# Designing a nanobody against a Citricoccus HtaA domain

The target is an HtaA domain-containing protein from Citricoccus, and the sequence used here may be a single domain of it.

Target sequence: MTTTQIGLLWGVHARFRGYLERLEDGRIEVSDGALIDPDQRIFFPAMAEEPGCFAGAVHFTGHHGMLALTLARPQLMDGLLTVEDPFPDSVPGARLDVVVVRETDGTTTLTEAGADLFLGTYAPGMSFDPVTVTCGGNG

Its binding site brings together a helical stretch carrying Arg15, Phe16, Tyr19 and Arg22, the nearby His13, a segment from His63 to Leu67, and a loop around Thr121. The binder is a nanobody, a single antibody domain with three binding loops, CDR1 to CDR3.

Starting nanobody: EVKLVESGGGLVQPGGSLRLSCAASGSTDIMAIMGWYRQTPGKQRDLVADIFRNGRTYYGDSVKGRFTISRDNTKNTVYLQMNSLKPEDTAVYYCYGVDSDFVEYWGQGTQVTVSS

Backbone model:
């Protein structure tokens, strides 16, 4: 019998991760229960008794601090993946829409607010990596 | 097909100035990042400066205060103004670009020689 954590598995954007991996100072780090799998996708564990809410954070840094991005405590609700709004002028508890998620296959497209997280390097409507909600046994 | 075309290299005396330019042709999109690396013989390429589509810039420590990077998004072109040049700035300068899908492109390089 195997115990498997339920969670959100998301690579964010494979080419973005690859770019960071090639930088001398590129870092992809996780906290608060998130994990990086062998294929470099980020696993965000499900929060108990809160459907569609996930714990954990991923931090992308590089280019001597010019690339600095945090995706924390994602929520997947009604085809929309949101994170805690990391911008300094946000109100406490604010969410930022990152990608629209197609329910049938998990494919994603970047929102306008999500593009701001990537500092203007991406346009709204661009495809990002698909999301998967993993099913597992008891915790 | 995306091509990066560099110009502006050459020979200059210490303390002199050069301006490099690099145009990205064949792209339907404005490059997300454009910039410059340089390489001296026997060494790895070093990041000199880069500039994001939104105008944010980074400079390597050895060139801060002396070099200025800028871009013209309507021409998909990056410029490097190099002032107060030193012999240690002698290198092949490579333009690079990163598109909106984070695919990297490299120019063929232009020689900059600072000789007393």
């Amino acid at each position: 019998m195997t115990t498997t954590q339920i969670g959100l598995l998301w690579g964010v954007h494979a080419r973005f991760r690859g770019y960071l991996e090639r930088l001398e100072d590129g870092r992809i780090e996780v906290s608060d229960g998130a994990l990086i799998d062998p294929d470099q996708r980020i696993f965000f564990p499900a929060m108990a008794e809160e459907p569609g809410c996930f714990a954990g954070a991923v931090h992308f840094t590089g280019h001597h601090g010019m690339l600095a991005l945090t995706l924390a405590r994602p929520q997947l609700m009604d085809g929309l993946l949101t994170v805690e709004d990391p911008f300094p002028d946000s109100v406490p508890g604010a969410r930022l829409d990152v990608v629209v998620v197609r329910e049938t296959d998990g494919t994603t497209t970047l929102t306008e607010a999500g593009a701001d997280l990537f500092l203007g390097t991406y346009a709204p409507g661009m495809s990002f990596d698909p999301v998967t909600v993993t099913c597992g046994g008891n915790g | 097909e995306v091509k990066l075309v560099e110009s502006g290299g050459g020979l200059v005396q210490p303390g002199g100035s050069l301006r490099l330019s690099c145009a990205a042709s064949g792209s339907t999109d404005i490059m997300a990042i454009m910039g410059w690396y340089r390489q001296t013989p026997g060494k790895q390429r070093d990041l000199v400066a880069d500039i994001f589509r939104n105008g944010r810039t980074y400079y390597g420590d050895s060139v801060k205060g002396r070099f200025t990077i800028s871009r013209d998004n309507t021409k998909n072109t990056v410029y490097l103004q190099m002032n107060s040049l030193k012999p240690e700035d002698t290198a092949v300068y490579y333009c690079y670009g990163v598109d909106s899908d984070f695919v990297e492109y490299w120019g063929q390089g232009t020689q900059v020689t600072v000789s007393s």

Residues are numbered sequentially along each chain, not by an antibody convention. All structures and outcomes here are computed predictions, not measurements. Each trial alters the working design, meaning the best one so far.

## Trial 1: D101K

What happens when the nanobody's CDR3 trades a negative charge for a positive one? With D101K, the design ranks lower. Asp101 hydrogen-bonds to the target's His13 and lies against its Arg15, whereas the lysine variant cannot be placed reliably on the target. A positive charge beside Arg15 is probably unwelcome.

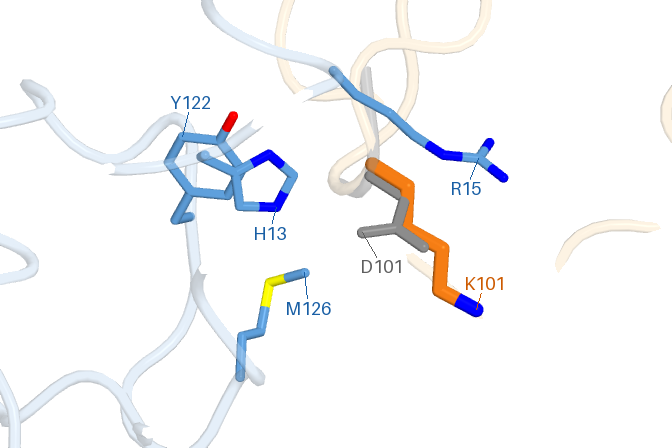
D101K near the target's His13 and Arg15, with the old side chain in gray, the new one in orange and target residues in blue. The close-ups each come from a single predicted structure, whose polar contacts are dashed; only those that persist from model to model count as bonds in the text.

## Trial 2: I33A

How does a shorter side chain fare in CDR1? I33A is predicted to destabilize the complex. The nanobody's Ile33 rests against the target's Tyr19, and with alanine no dependable binding arrangement emerges. A lone methyl group likely covers too little of that ring.

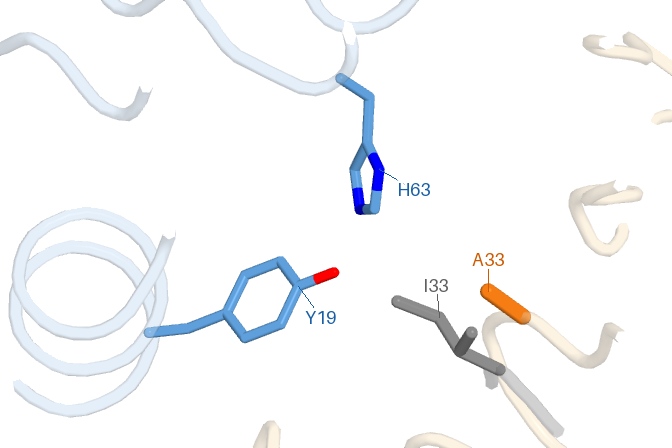
I33A beside the target's Tyr19 and His63.

## Trial 3: F52L and F102I

Can aliphatic side chains stand in for two of the nanobody's rings? Together, F52L and F102I are predicted to weaken binding. Phe52 in CDR2 touches the target's His63, Met66, Leu67 and Thr121, while Phe102 in CDR3 meets Arg15, Phe16, Tyr19, Thr121 and Tyr122. After the swaps, the nanobody's placement is uncertain. Broad, flat rings may suit these surfaces better, though this trial cannot apportion the loss.

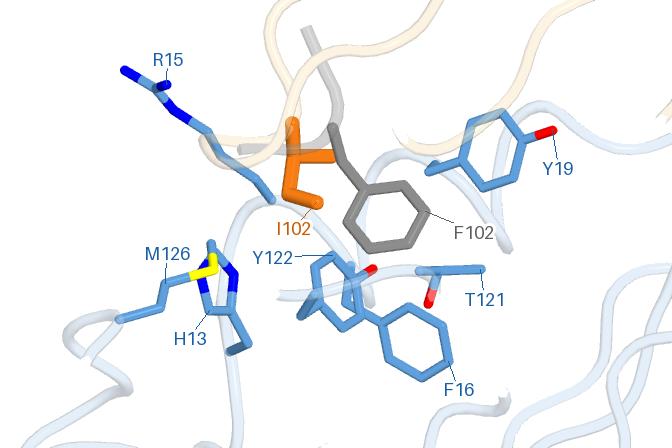
F102I among the target's Arg15, Phe16, Tyr19, Thr121 and Tyr122.

## Trial 4: A32L and F102W

What does extra bulk do in CDR1 and CDR3? With A32L and F102W, the nanobody is predicted to bind far more tightly, and this becomes the working design.

Leu32 touches the target's Thr121, as alanine did. Trp102 keeps Phe16, Tyr19 and Tyr122, gives up Arg15 and Thr121, and reaches Leu67. It also hydrogen-bonds to Tyr122, which phenylalanine's side chain cannot do. Elsewhere, the nanobody's Ile33 now meets His63, and its Tyr96 hydrogen-bonds to Tyr19. The larger ring plausibly bridges the helix and Leu67, but the swaps arrive together, so neither can claim the gain alone.

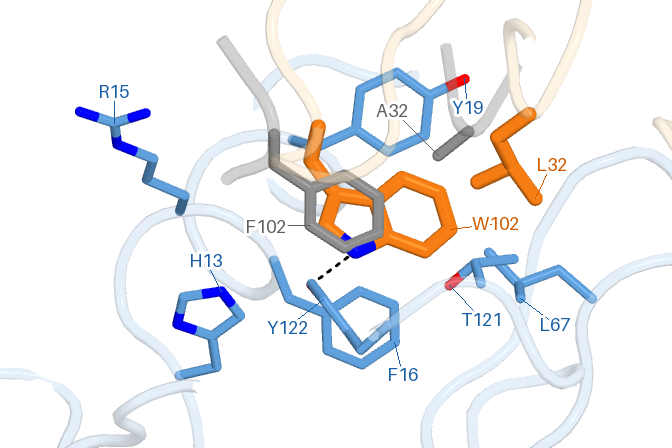
F102W and A32L with the target's Phe16, Tyr19, Leu67, Thr121 and Tyr122.

## Trial 5: E104S

Does it matter if CDR3's glutamate becomes a small, neutral residue? E104S leaves the ranking about the same, so Glu104 stays. The glutamate lies against the target's Tyr19 and forms a salt bridge with Arg22, while serine only grazes Tyr19. Exposed salt bridges often contribute little because water competes for both charges, which may be the case here.

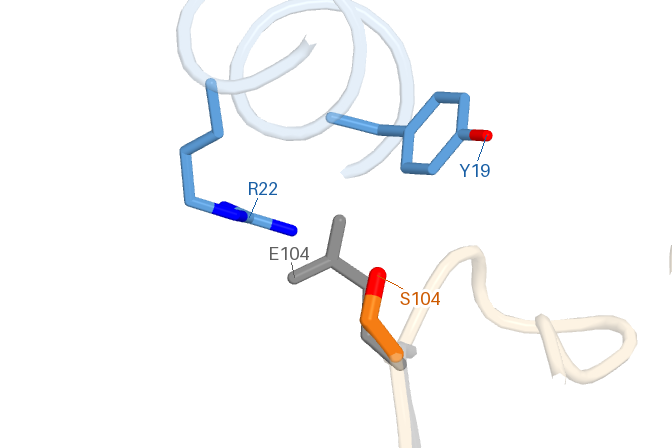
E104S next to the target's Tyr19 and Arg22.

## Trial 6: W102Y

How does tyrosine compare with tryptophan in CDR3? The W102Y design ranks lower. Tyr102 still touches the target's Phe16, Tyr19 and Tyr122 and picks up Arg15, but loses Leu67 and the hydrogen bond to Tyr122. The bond between the nanobody's Tyr96 and Tyr19 also goes. A single ring seems to span this surface less well than tryptophan's fused pair.

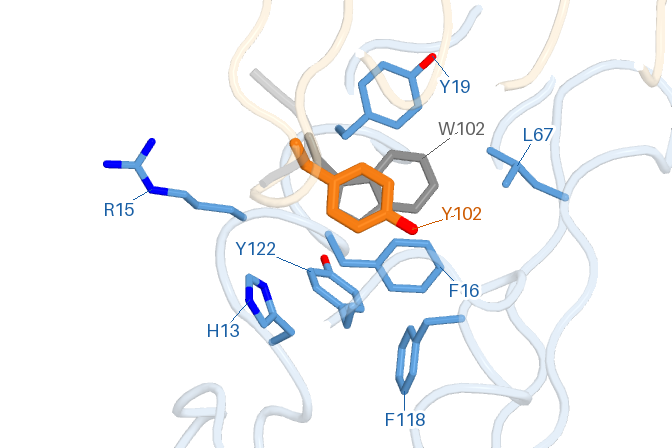
W102Y among the target's Arg15, Phe16, Tyr19, Leu67 and Tyr122.

## Trial 7: Y96L

What about leucine at the base of CDR3? Y96L is predicted to make the nanobody bind more weakly. Tyr96 hydrogen-bonds to the target's Tyr19, whereas leucine, shorter and without a hydroxyl, makes no lasting contact. The cost could come from the missing bond or from the ring's support of the loop.

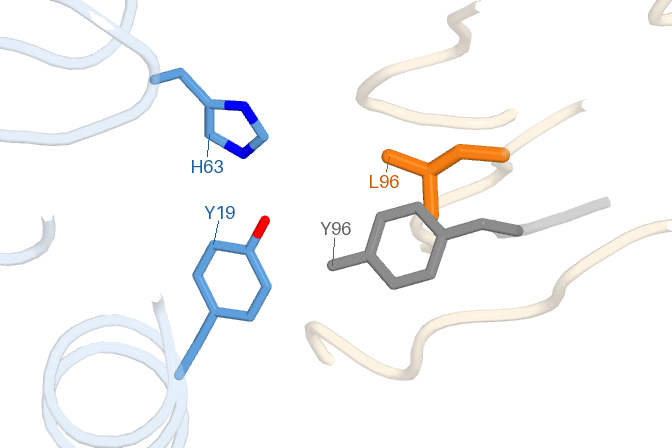
Y96L near the target's Tyr19 and His63.

## Trial 8: F52M

Can a flexible hydrophobic chain take a ring's place in CDR2? F52M is predicted to destabilize the complex. In the working design, Phe52 nestles among the target's His63, Met66, Leu67 and Leu119, and methionine retains only Met66. Farther away, the nanobody loses Tyr96's hydrogen bond to Tyr19 and Asp101's salt bridge with Arg15. This suggests that the ring helps seat the whole binder.

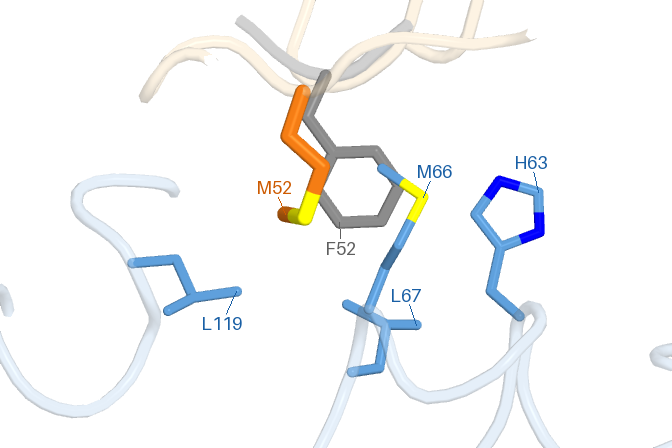
F52M with the target's His63, Met66, Leu67 and Leu119.

## Trial 9: D101T and W102Y

What if two neighbors in CDR3 change at once? With D101T and W102Y, the design ranks far lower. Asp101 pairs with the target's Arg15, and Trp102 reaches from the helix to Leu67, but the variant has no trustworthy placement. Since W102Y alone costs less, removing the negative charge probably adds to the damage.

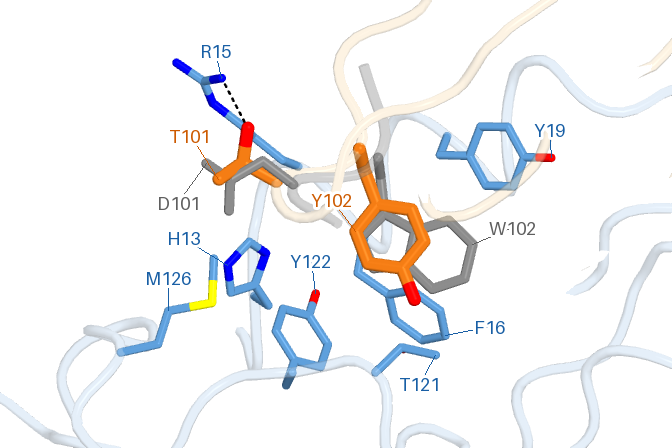
W102Y and D101T near the target's His13, Arg15, Phe16, Tyr19 and Tyr122.

## Trial 10: L32F

How does a ring fare in place of CDR1's leucine? L32F makes little difference to the ranking, and Leu32 is kept. Both side chains lean on the target's Thr121, although the nanobody's Phe52 loses touch with Leu119. The position appears to have room for a ring without rewarding it.

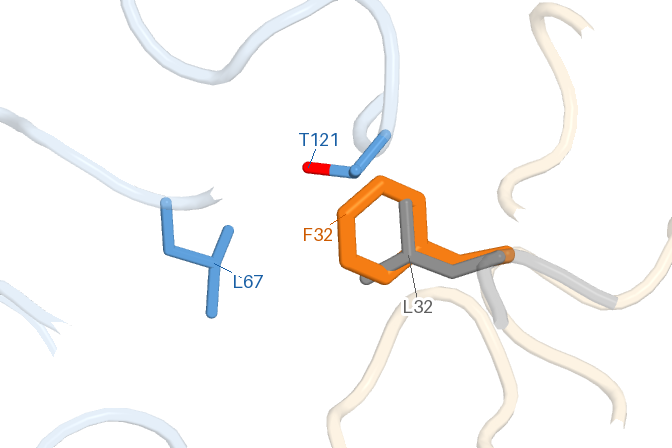
L32F beside the target's Leu67 and Thr121.

## Trial 11: D29F

What comes of turning an acidic CDR1 residue aromatic? D29F is predicted to stabilize the complex and joins the working design. Asp29 has no persistent partner, whereas Phe29 settles against the target's Ala123, likely extending the hydrophobic contact.

Other parts of the nanobody shift too. Leu32 reaches Leu119, and Asp101 gains a hydrogen bond to His13 and a backbone hydrogen bond with Arg15. Meanwhile, Trp102 leaves Tyr122, and Tyr96 loses its bond to Tyr19, so a higher-ranking design can do without those interactions.

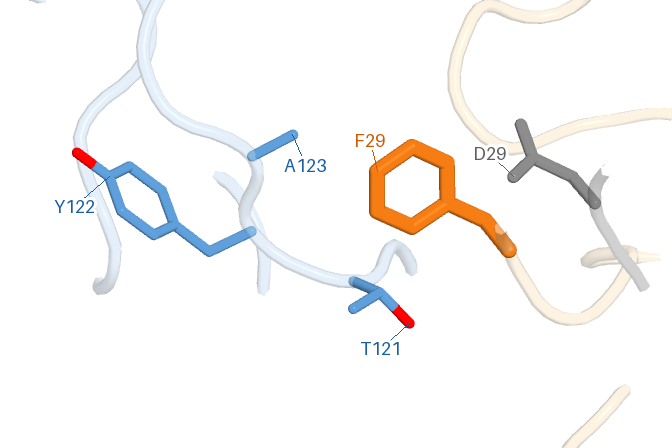
D29F by the target's Thr121, Tyr122 and Ala123.

## Trial 12: F52L

How does leucine do in CDR2 as the only swap? F52L is predicted to bind far more weakly. Leu52 keeps the target's Met66 and Leu119 but loses His63 and Leu67, and the backbone hydrogen bond between the nanobody's Asp101 and Arg15 disappears. Taken with the methionine result, this suggests that the spot needs a ring's shape as well as hydrophobicity.

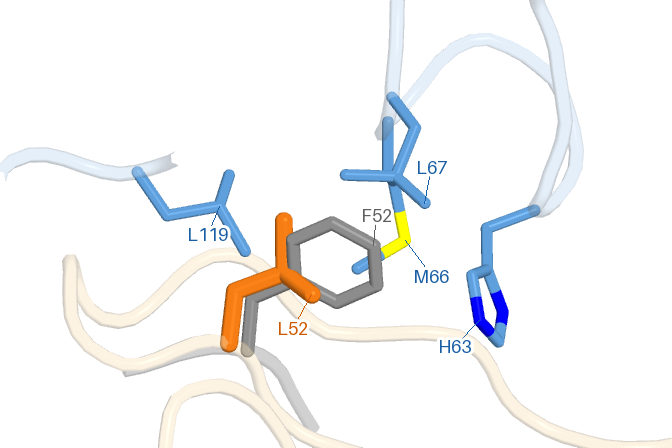
F52L among the target's His63, Met66, Leu67 and Leu119.

## Trial 13: F29G

What if the nanobody's position 29 has no side chain at all? F29G ranks lower. The contact with the target's Ala123 vanishes, as does Asp101's backbone hydrogen bond with Arg15. Neither glycine nor aspartate engages the target here, which suggests that phenylalanine contributes through its own contact, beyond simply removing a charge.

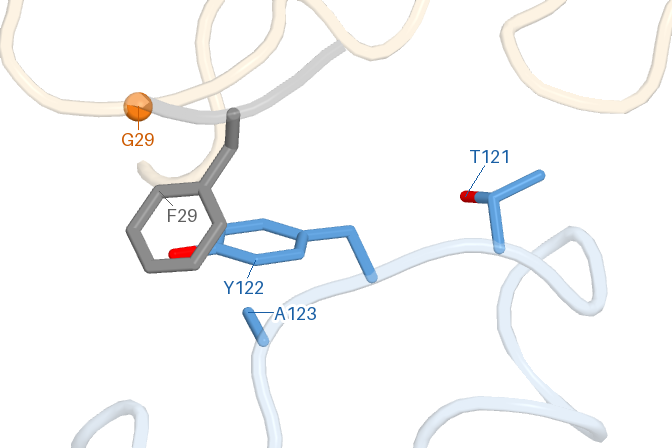
F29G near the target's Thr121, Tyr122 and Ala123.

## Trial 14: D101S and W102F

How does CDR3 respond to serine and phenylalanine side by side? D101S with W102F is predicted to destabilize the complex greatly. Asp101 engages the target's His13 and Arg15, while Trp102 covers Arg15, Phe16, Tyr19 and Leu67. With both replaced, the nanobody finds no convincing position. The lost charge and the smaller ring may each matter, but their effects cannot be separated here.

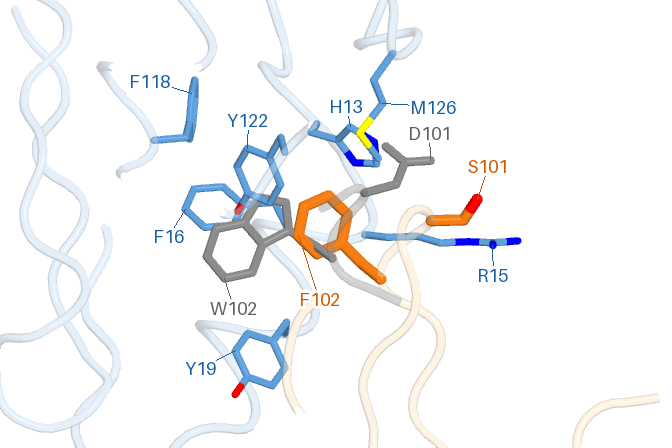
W102F and D101S with the target's His13, Arg15, Phe16 and Tyr19.

## Trial 15: R53I

What happens when a charged CDR2 residue becomes a branched hydrophobic one? The R53I design ranks higher, and the swap is carried forward. Arg53 hydrogen-bonds to the target's Thr121, whereas Ile53 lies against Leu119. Burying nonpolar surface there seems to be worth more than a hydrogen bond from a long, flexible side chain.

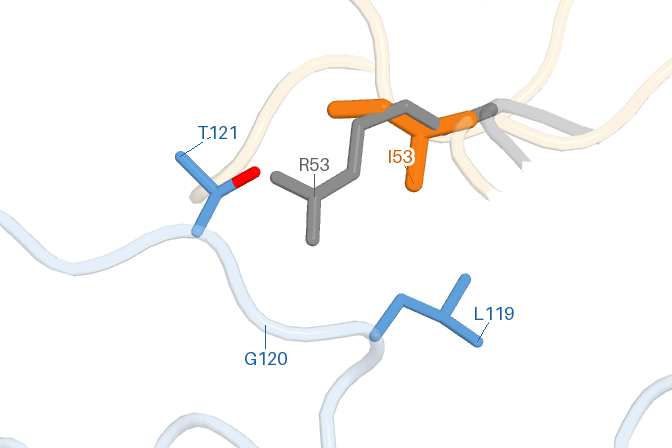
R53I beside the target's Leu119, Gly120 and Thr121.

## The resulting design

The best design carries D29F, A32L, R53I and F102W. It ranks far higher than the starting nanobody, and its predicted interface is moderately confident.

Final nanobody: EVKLVESGGGLVQPGGSLRLSCAASGSTFIMLIMGWYRQTPGKQRDLVADIFINGRTYYGDSVKGRFTISRDNTKNTVYLQMNSLKPEDTAVYYCYGVDSDWVEYWGQGTQVTVSS

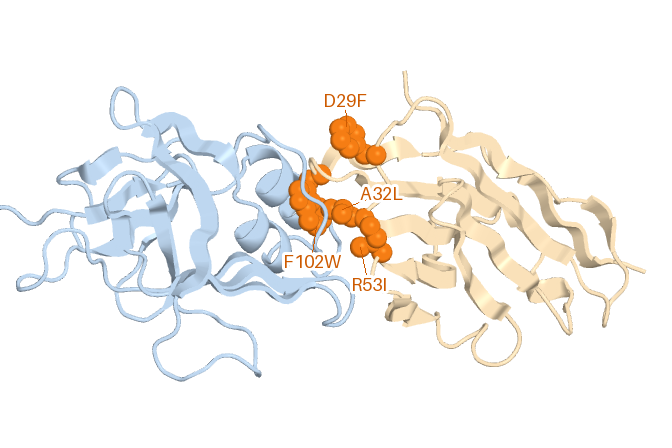
The whole final complex, with the target in pale blue, the nanobody in pale orange and the side chains that differ from the start as orange spheres.

## What this target wants from a binder

The predictions favor two aromatic anchors on the nanobody. Phe52 fits among the target's His63, Met66, Leu67 and Leu119, and Trp102 stretches from Arg15, Phe16 and Tyr19 to Leu67 and Leu119. Next to it, they favor the negatively charged Asp101, facing His13 and Arg15.

Around these anchors, hydrophobic side chains are preferred. The nanobody's Leu32, Ile33 and Ile53 gather around the target's Leu119, with Ile33 also covering Tyr19 and His63. Phe29 and Tyr96 outrank the alternatives tried, although neither holds a steady contact in the final model, so their roles are less certain. The nanobody's Asp50, Arg56 and Tyr58 meet the target's His63 to Met66 loop but remain untested.

Position 32 tolerates phenylalanine, and position 104 tolerates serine despite losing a salt bridge. The predictions argue against leucine or methionine at 52, a smaller side chain at 102, alanine at 33, leucine at 96, glycine at 29, and a positive charge, or probably a neutral residue, at 101.